# Fitting a nanobody to an iron-sulfur cluster assembly protein

Proline rings, aromatic faces and aliphatic side chains offer few hydrogen bonds, so a binder must largely recognize them by shape while accommodating the polar groups nearby. That is the problem at this site, formed by loops and helices of an iron-sulfur cluster assembly protein from a Candidatus Bathyarchaeota archaeon.

Target sequence: MPVDESKLSEEERIVYNALKDIRDPELGFSIVEAGFIDEVKVEDGRARIIYHLSAPFCPPIFALQIGLDIKHKLHSLPFIRESEVILVDHWQSEEINKAIRDYKP

Starting nanobody (VHH): QVQLQESGGGLVQAGGSLRLSCAASGSVSSDMVYGWYRQAPGKLRELVAAIPSEGKTYYADSVKGRFTISRDNAKNTVYLQMNSLKAEDTAVYYCNAHSGDIFINDYYWGQGTQVTVSS

Here is the predicted structure of the unmutated complex.
Amino acid sequence: MPVDESKLSEEERIVYNALKDIRDPELGFSIVEAGFIDEVKVEDGRARIIYHLSAPFCPPIFALQIGLDIKHKLHSLPFIRESEVILVDHWQSEEINKAIRDYKP
Amino acid sequence: QVQLQESGGGLVQAGGSLRLSCAASGSVSSDMVYGWYRQAPGKLRELVAAIPSEGKTYYADSVKGRFTISRDNAKNTVYLQMNSLKAEDTAVYYCNAHSGDIFINDYYWGQGTQVTVSS
């Protein structure tokens, strides 16, 4: 389900708009415009982003790169202190999510 | 470097079967993850099936129950058994391989083999 922008808080809208700059490293499309973002939640300086890609077997290095780019973008925002970036519907998602969690921007 | 060579494509009548093979050569590792993709005219390349070194295989919904991916590690070869073929299965089929290590940018494509399903 695409993110319903009408239900986003002010901070969540700022995050969502910032994510529009993130491009798929293989194909160059905005990940937001491609519909890859499933959840944007911001609460007390903590952001949670859930994302997917166009197929469950998309190249794992590119799936990881997108997750790390999201994490970098989140921590560029002054009101974000912590982040959780979660890839869903990828067959290597467990390993990729561990790498995203361990990455310090 | 890894080289991938597909074979087994051709013309087949609807309802028929084909078996595709993909031979991997060069610096092939045992942790390679193989996939079969296909690209029909006017469409984007899509993942059909994938087989990691360990764990579950994957199938696109459009081929479940009809296609089977398998691998022979002694021969560094991956297979796609395609049964009950339909006209919409017509495409160029590509073998793909990448390292099981998500930090390694090690991603290879074959040249493709044409599969044409006639009615």
């Amino acid at each position: 389900m695409p993110v319903d922008e009408s239900k986003l808080s002010e901070e969540e809208r700022i995050v969502y708009n910032a994510l529009k700059d993130i491009r798929d490293p293989e194909l160059g499309f905005s990940i937001v415009e491609a519909g890859f973002i499933d959840e944007v939640k911001v609460e007390d300086g903590r952001a949670r982003i859930i994302y997917h890609l166009s197929a469950p077997f998309c190249p794992p290095i590119f799936a990881l790169q997108i997750g790390l780019d999201i994490k970098h973008k989140l921590h560029s925002l002054p009101f974000i202190r912590e982040s959780e970036v979660i890839l869903v519907d990828h067959w290597q998602s467990e390993e990729i999510n561990k790498a995203i969690r361990d990455y310090k921007p | 470097q890894v080289q991938l060579q597909e074979s087994g494509g051709g013309l087949v009548q609807a309802g028929g079967s084909l078996r595709l093979s993909c031979a991997a050569s060069g610096s092939v590792s045992s942790d390679m993850v193989y996939g079969w993709y296909r690209q029909a005219p006017g469409k984007l390349r899509e993942l059909v099936a994938a087989i990691p070194s360990e764990g579950k295989t994957y199938y696109a919904d459009s081929v479940k129950g009809r296609f089977t991916i398998s691998r022979d590690n002694a021969k560094n070869t991956v297979y796609l058994q395609m049964n009950s073929l339909k006209a919409e299965d017509t495409a160029v089929y590509y073998c793909n391989a990448h390292s099981g290590d998500i930090f390694i940018n090690d991603y290879y494509w074959g040249q493709g083999t044409q599969v044409t399903v006639s009615s």

Every structure and binding effect here is computed rather than measured. Numbering runs sequentially along each chain, not by an antibody scheme. At each step, a script makes replacements in the working design, the best binder so far, and the result is compared with it.

## Step 1: Val33→Leu + Asn96→Arg

Q: In the binder's CDR1 loop, Val33 touches target Phe57 and Trp91; Asn96 in CDR3 has no steady partner. Do these replacements raise predicted binding?

A: They don't; they lower it. No reliable pose emerges, so contacts cannot explain the loss.

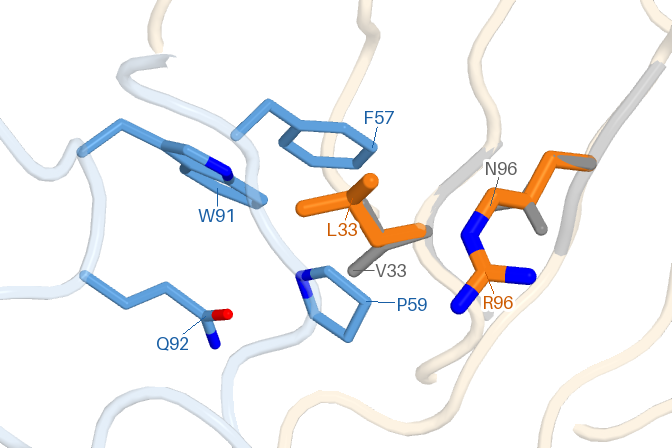
Val33→Leu + Asn96→Arg overlaid on the earlier pose, with old side chains gray, new ones orange, and target Phe57, Pro59, Trp91 and Gln92 blue. Throughout, dashed lines are the polar contacts of just the one model drawn; a bond that most other predictions lack is treated as absent in the text.

## Step 2: Val33→Leu + Gly35→Asp + Ala50→Asn

Q: Val33 and CDR2's Ala50 both meet target Phe57, while Gly35 makes no stable contact. Does this trio compromise binding?

A: Yes, predicted binding is compromised, and the binder's placement is uncertain. Added polar groups may be costly to bury near a phenyl ring.

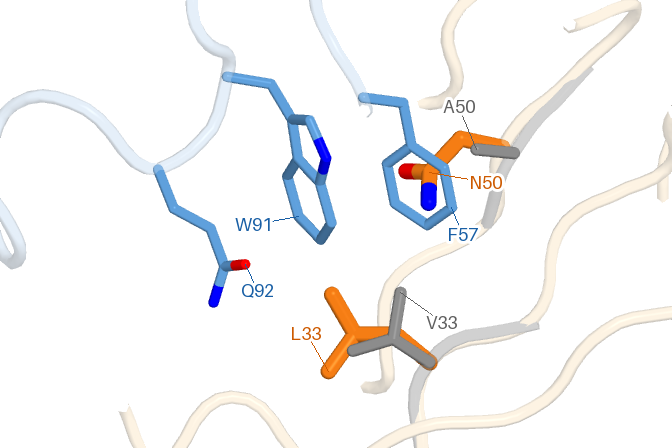
Val33→Leu + Ala50→Asn overlaid on the earlier pose, near target Phe57, Trp91 and Gln92.

## Step 3: Tyr58→Arg + Asn96→Asp

Q: Tyr58 in CDR2 rests on target Pro56, and Asn96 is unengaged. Could two charged replacements boost affinity?

A: No, they likely reduce it in the model. Losing an aromatic ring against proline is a plausible cause, though there is no dependable pose to check.

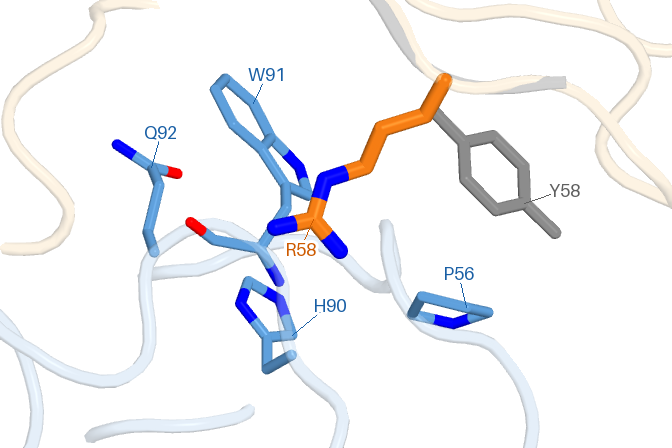
Tyr58→Arg overlaid on the earlier pose, near target Pro56 and Trp91.

## Step 4: Pro52→Asn + Phe103→Trp

Q: Pro52 in CDR2 touches target Trp91, and Phe103 in CDR3 lies against target Leu64 and Ala99. Does this pair raise predicted binding?

A: It does, greatly, and both replacements enter the working design. Each keeps its partners. Binder Lys56 and Tyr58 reach target Trp91 as Val33 leaves it, and binder His98 trades contact with target Pro60 for a hydrogen bond to the Phe57 backbone. The larger indole may cover the helical surface better, while removing proline may let CDR2 resettle; neither effect is isolated.

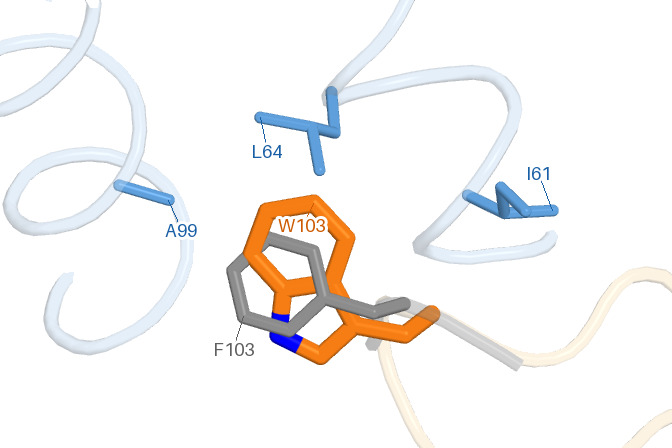
Phe103→Trp beside target Ile61, Leu64 and Ala99.

## Step 5: Asn52→Phe + Tyr58→Arg

Q: Asn52 meets target Trp91, and Tyr58 now spans target Pro56, Phe57 and Trp91. Is binding compromised by replacing them?

A: Yes, severely, in the prediction, and no trustworthy pose remains. Both variants with Arg58 fare poorly, hinting that the ring matters.

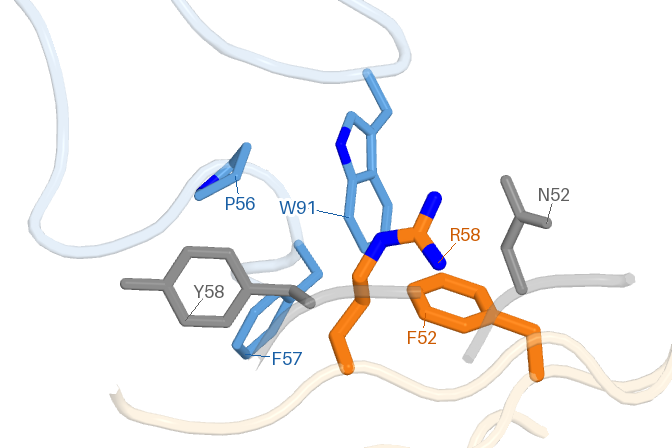
Asn52→Phe + Tyr58→Arg with target Pro56, Phe57 and Trp91.

## Step 6: Asn52→Glu + Tyr58→Phe + Trp103→Ile

Q: Asn52 and Tyr58 share target Trp91, while Trp103 covers target Leu64 and Ala99. Could these replacements boost affinity?

A: No, predicted affinity falls sharply. Glu52 touches target Phe57 and Trp91, and Phe58 lies along target Ala55 to Phe57, but Ile103 only grazes target Ile61. Uncovering the helical patch probably contributes.

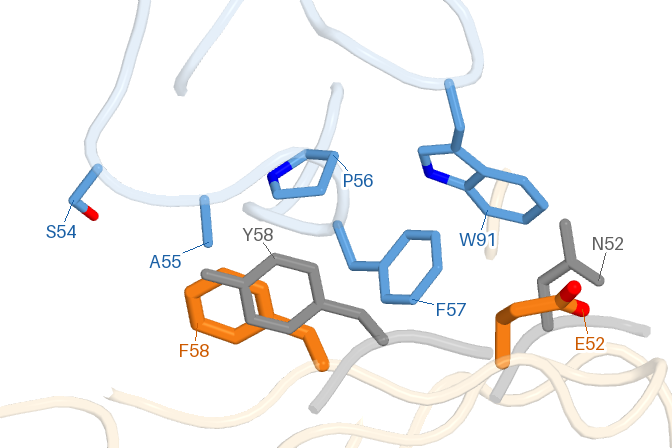
Asn52→Glu + Tyr58→Phe with target Ser54 to Phe57 and Trp91.

## Step 7: Lys56→Glu + Gly100→Ser

Q: Lys56 in CDR2 leans on target Trp91, and the backbone of CDR3's Gly100 hydrogen-bonds to target Gln92. Does this pair raise modelled binding?

A: It does, and both are carried forward. Ser100 keeps the bond and adds contact with target Trp91, while Glu56 lies against target Phe57. Binder Asn52 gains Phe57 and binder Glu54 gains Trp91, as the binder's Leu47 and Tyr58 release those respective rings. A better fit around the two aromatics may explain the gain.

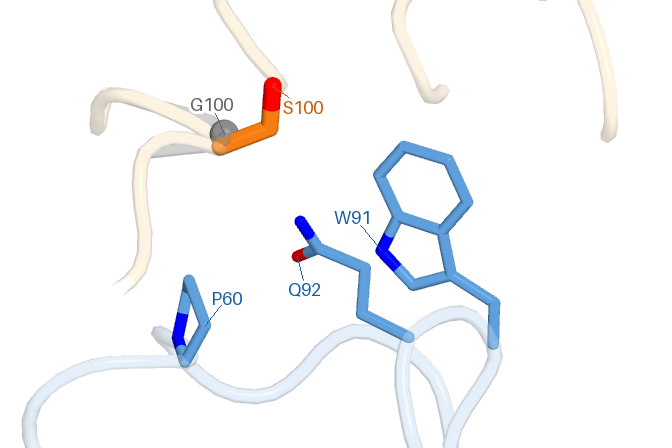
Gly100→Ser beside target Pro60, Trp91 and Gln92.

## Step 8: Asn52→Trp + Ile104→Val + Tyr107→Phe

Q: Asn52 touches target Phe57 and Trp91. In CDR3, Ile104 brushes target Ile61, and Tyr107 hydrogen-bonds to target Glu26 while resting on Pro59 and Phe62. Does this set compromise binding?

A: Yes, predicted binding suffers heavily. Trp52 and Val104 keep the same neighbors, but Phe107 loses target Glu26, and binder Glu54 leaves target Trp91. The missing tyrosine hydroxyl is one likely cost.

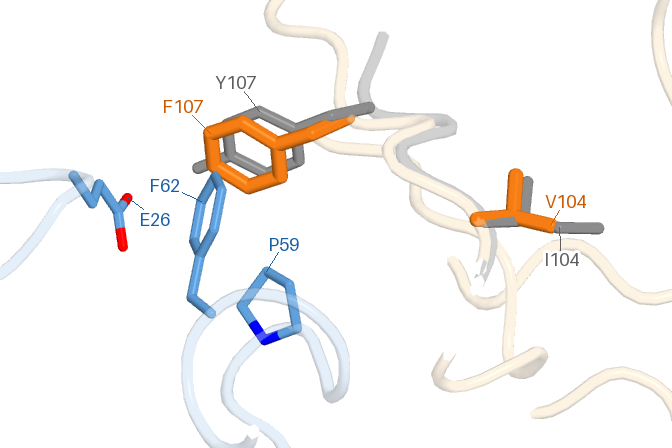
Ile104→Val + Tyr107→Phe with target Glu26, Pro59 and Phe62.

## Step 9: Ala50→Met + Ser99→Leu

Q: Ala50 contacts target Phe57, and CDR3's Ser99 skims target Pro60. Could larger nonpolar side chains boost affinity?

A: No, they are expected to reduce it. Neither finds a new partner, and binder Ile102 loses target Leu64. Extra bulk at position 99 may displace CDR3, though the pair leaves the cause open.

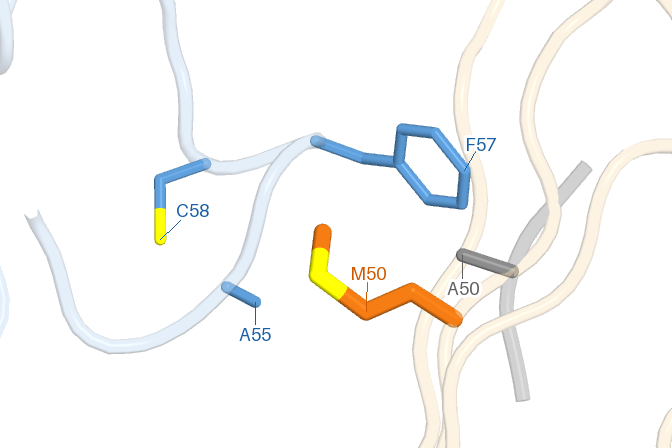
Ala50→Met beside target Ala55, Phe57 and Cys58.

## Step 10: Ile51→Lys + Asn52→Val + Ile104→Met

Q: Ile51 and Ile104 hardly reach target Phe57 and Ile61, respectively, while Asn52 bridges target Phe57 and Trp91. Do the replacements raise predicted binding?

A: They don't; they lower it steeply. Lys51 has no steady partner, Val52 retains only target Trp91, and Met104 stays peripheral. Binder Glu54 also loses Trp91, suggesting a disturbed CDR2.

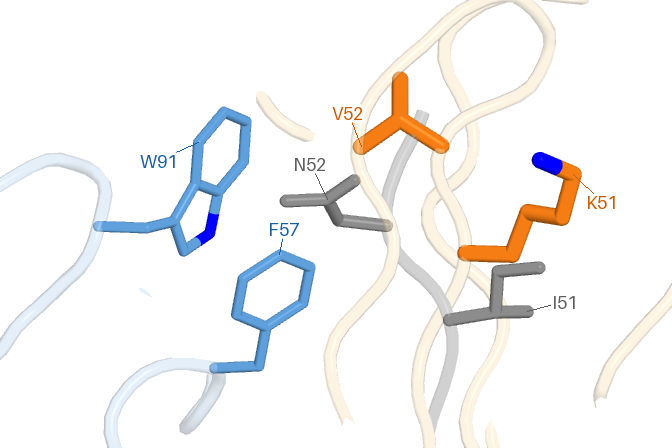
Ile51→Lys + Asn52→Val with target Phe57 and Trp91.

## Step 11: Gly55→Arg + Ser100→Pro

Q: Gly55 in CDR2 has no lasting contact; Ser100 touches target Trp91 and bonds to Gln92. Does this pair compromise binding?

A: Yes, computed binding weakens. Arg55 finds no partner, and Pro100 keeps only the backbone bond. Binder Asn52, Glu54 and Ile102 lose target Phe57, Trp91 and Ile96, respectively, so the cost may be spread across both loops.

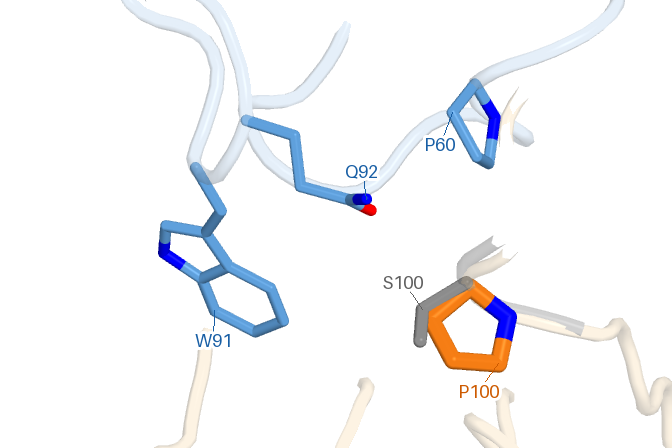
Ser100→Pro beside target Pro60, Trp91 and Gln92.

## Step 12: Glu54→Asp + Ser100→Pro

Q: Glu54 and Ser100 both lie against target Trp91. Could these replacements boost affinity?

A: No, modelled affinity drops. Neither new residue reaches that ring, aspartate perhaps being too short. Binder Ile102 again loses target Ile96, and new contacts from binder Leu47, Tyr58 and His98 apparently fail to compensate.

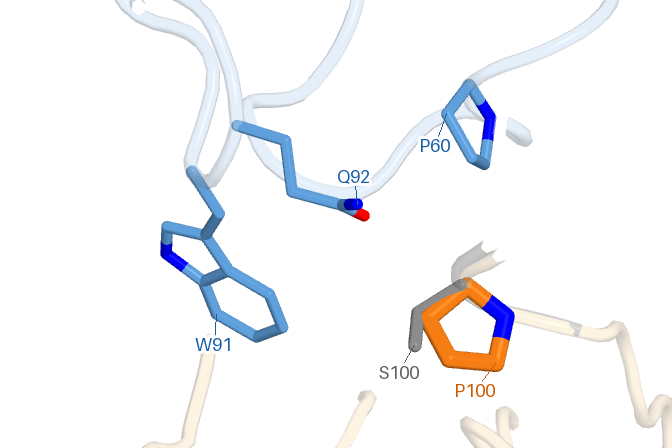
Ser100→Pro with target Pro60, Trp91 and Gln92.

## Step 13: Asn52→Trp + Trp103→Leu

Q: Asn52 sits against target Phe57 and Trp91, and Trp103 against target Leu64 and Ala99. Does this pair raise predicted binding?

A: It doesn't; it lowers it greatly. The binder cannot be placed with confidence, but the result echoes earlier losses with tryptophan at 52 or an aliphatic residue at 103.

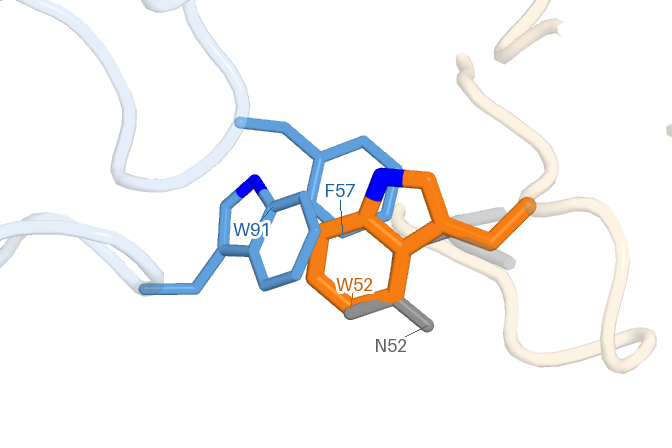
Asn52→Trp beside target Phe57 and Trp91.

## Step 14: Ala50→Gln + Asn52→Met

Q: Both old residues touch target Phe57, and Asn52 also meets target Trp91. Do longer side chains compromise binding?

A: Yes, predicted binding declines, although both keep their partners and Gln50 adds a hydrogen bond to the target's Phe57 backbone. Binder Glu54 loses target Trp91, possibly through crowding. A new hydrogen bond need not repay such a shift.

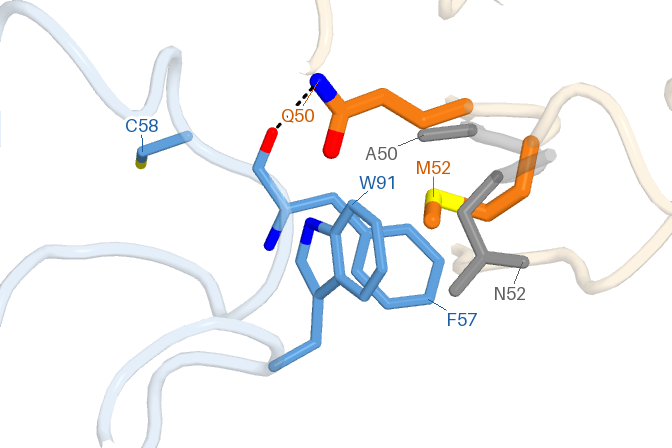
Ala50→Gln + Asn52→Met with target Phe57, Cys58 and Trp91.

## Step 15: Ala50→Pro + Ser100→Ala + Ile104→Val

Q: Ala50 meets target Phe57, Ser100 engages target Trp91 and Gln92, and Ile104 grazes target Ile61. Could this trio boost affinity?

A: No, it is predicted to reduce it. Pro50 reaches both target aromatics, but Ala100 and binder Glu54 lose Trp91, and binder Asn52 and Tyr58 lose Phe57. Proline may distort the base of CDR2.

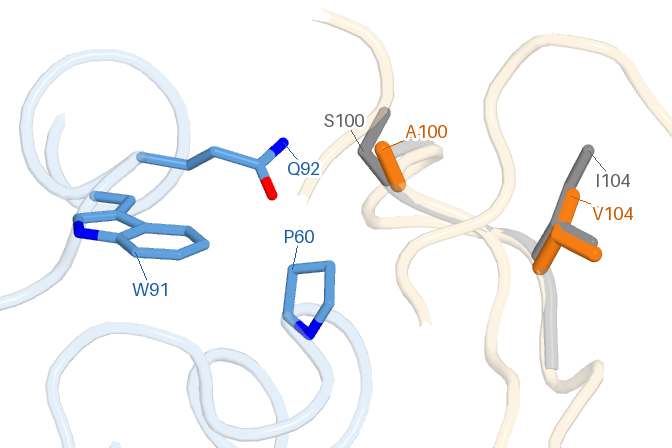
Ser100→Ala + Ile104→Val with target Pro60, Trp91 and Gln92.

## Step 16: Glu54→Asp + Glu56→Ile + Trp103→Phe

Q: Glu54 touches target Trp91, Glu56 target Phe57, and Trp103 target Leu64 and Ala99. Does this set raise computed binding?

A: It doesn't; it lowers it. Asp54 disengages, Ile56 scarcely reaches target Phe57, and Phe103 keeps only target Leu64. Any of these thinner contacts could contribute.

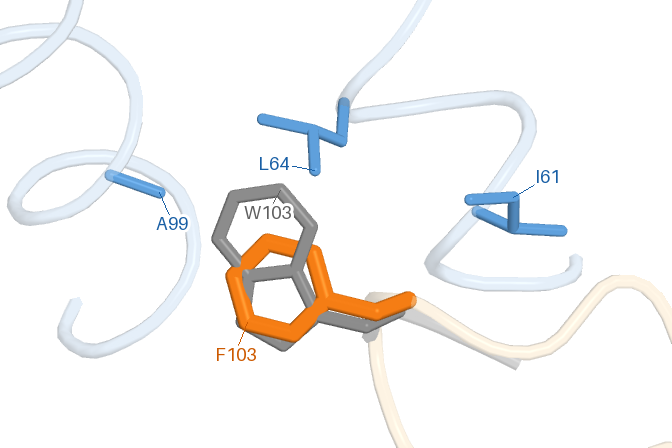
Trp103→Phe beside target Ile61, Leu64 and Ala99.

## Step 17: Ile102→Val + Trp103→Phe

Q: Ile102 nestles among target Pro60, Leu64, Glu95 and Ile96, beside Trp103 on target Leu64 and Ala99. Does trimming both compromise binding?

A: Yes, modelled binding is weaker. The partners are unchanged and so do not explain it; smaller side chains may fill the same space less completely.

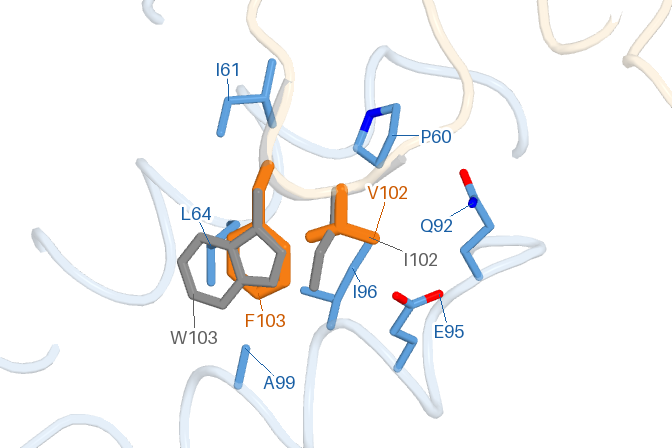
Ile102→Val + Trp103→Phe with target Pro60, Leu64, Glu95, Ile96 and Ala99.

## Step 18: Ala50→Met + Ser100→Val + Asn105→Leu

Q: Ala50 touches target Phe57, Ser100 engages target Trp91 and Gln92, and CDR3's Asn105 only brushes target Ile61 and Phe62. Could these replacements boost affinity?

A: Yes, they are predicted to boost it, and all three join the working design. Met50 and Val100 preserve their contacts, while Leu105 settles onto target Ile61 and Phe62. Binder Tyr37 reaches target Glu26, and binder Tyr58 hydrogen-bonds to the target's Ser54 backbone. Leucine plausibly suits its nonpolar neighbors better than an amide, though credit cannot be assigned. Met50, also present in step 9, is evidently tolerable here.

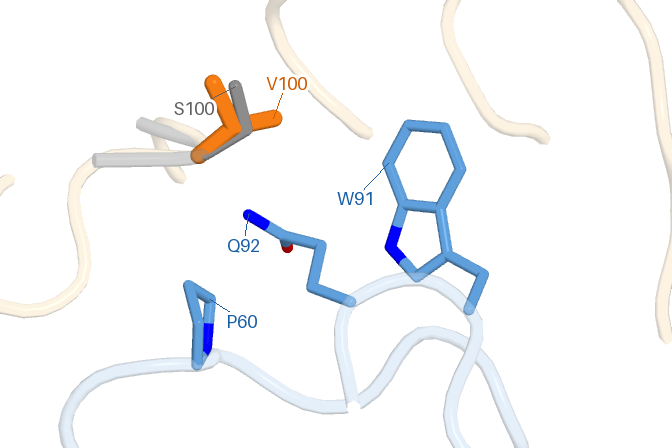
Ser100→Val beside target Pro60, Trp91 and Gln92.

## Step 19: Gly55→Arg + Val100→Pro

Q: Gly55 is unengaged, while Val100 touches target Trp91 and bonds to Gln92. Does this pair raise predicted binding?

A: It doesn't; binding is about flat, and the working design stands. Arg55 remains free, Pro100 keeps the bond but loses target Trp91, and binder Ile102 loses target Leu64. Unlike in step 11, binder Asn52 and Glu54 hold their contacts, which may explain the milder result.

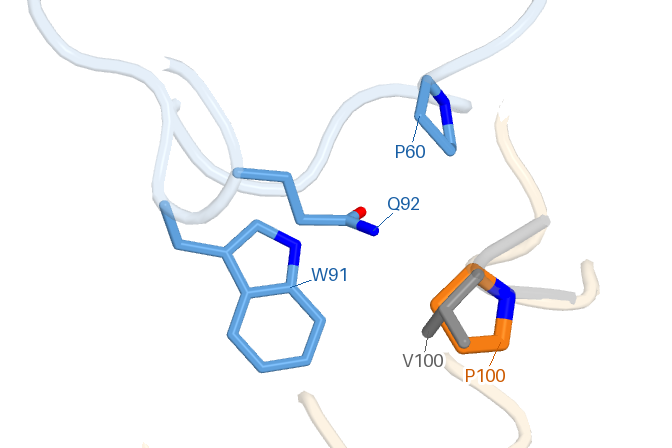
Val100→Pro beside target Pro60, Trp91 and Gln92.

## What this target wants

The best design carries Ala50→Met + Pro52→Asn + Lys56→Glu + Gly100→Val + Phe103→Trp + Asn105→Leu. It is predicted to bind far better than the start, with moderate confidence in its modelled interface.

Final sequence: QVQLQESGGGLVQAGGSLRLSCAASGSVSSDMVYGWYRQAPGKLRELVAMINSEGETYYADSVKGRFTISRDNAKNTVYLQMNSLKAEDTAVYYCNAHSVDIWILDYYWGQGTQVTVSS

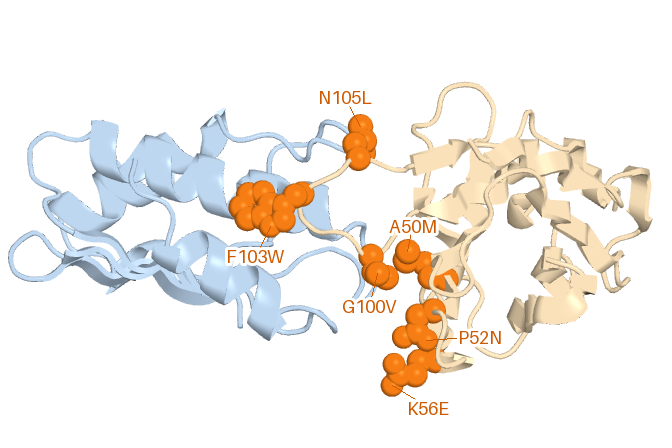
The final complex, with the target pale blue, the binder pale orange and side chains that differ from the start as orange spheres.

The predictions favor substantial nonpolar CDR3 side chains against the target's helices: Ile102 among target Pro60, Leu64, Glu95 and Ile96, Trp103 over target Leu64 and Ala99, and Leu105 on target Ile61 and Phe62.

Around target Phe57 and Trp91, fit appears to matter more than hydrophobicity. Binder Val33, Met50 and Val100 share these rings with the polar Asn52, Glu54 and Glu56. Hydrogen bonds complete the interface: binder Tyr37 and Tyr107 to target Glu26, binder Tyr58 and His98 to the target backbone at Ser54 and Phe57, and the binder backbone at 100 to target Gln92.

The predictions disfavor binder variants that replace Asn52, shorten Glu54, put arginine at 58, shrink Ile102 or Trp103, or remove the Tyr107 hydroxyl, and proline at 100 never accompanies a gain. Because every step combines replacements, these preferences are inferred from patterns rather than established one residue at a time.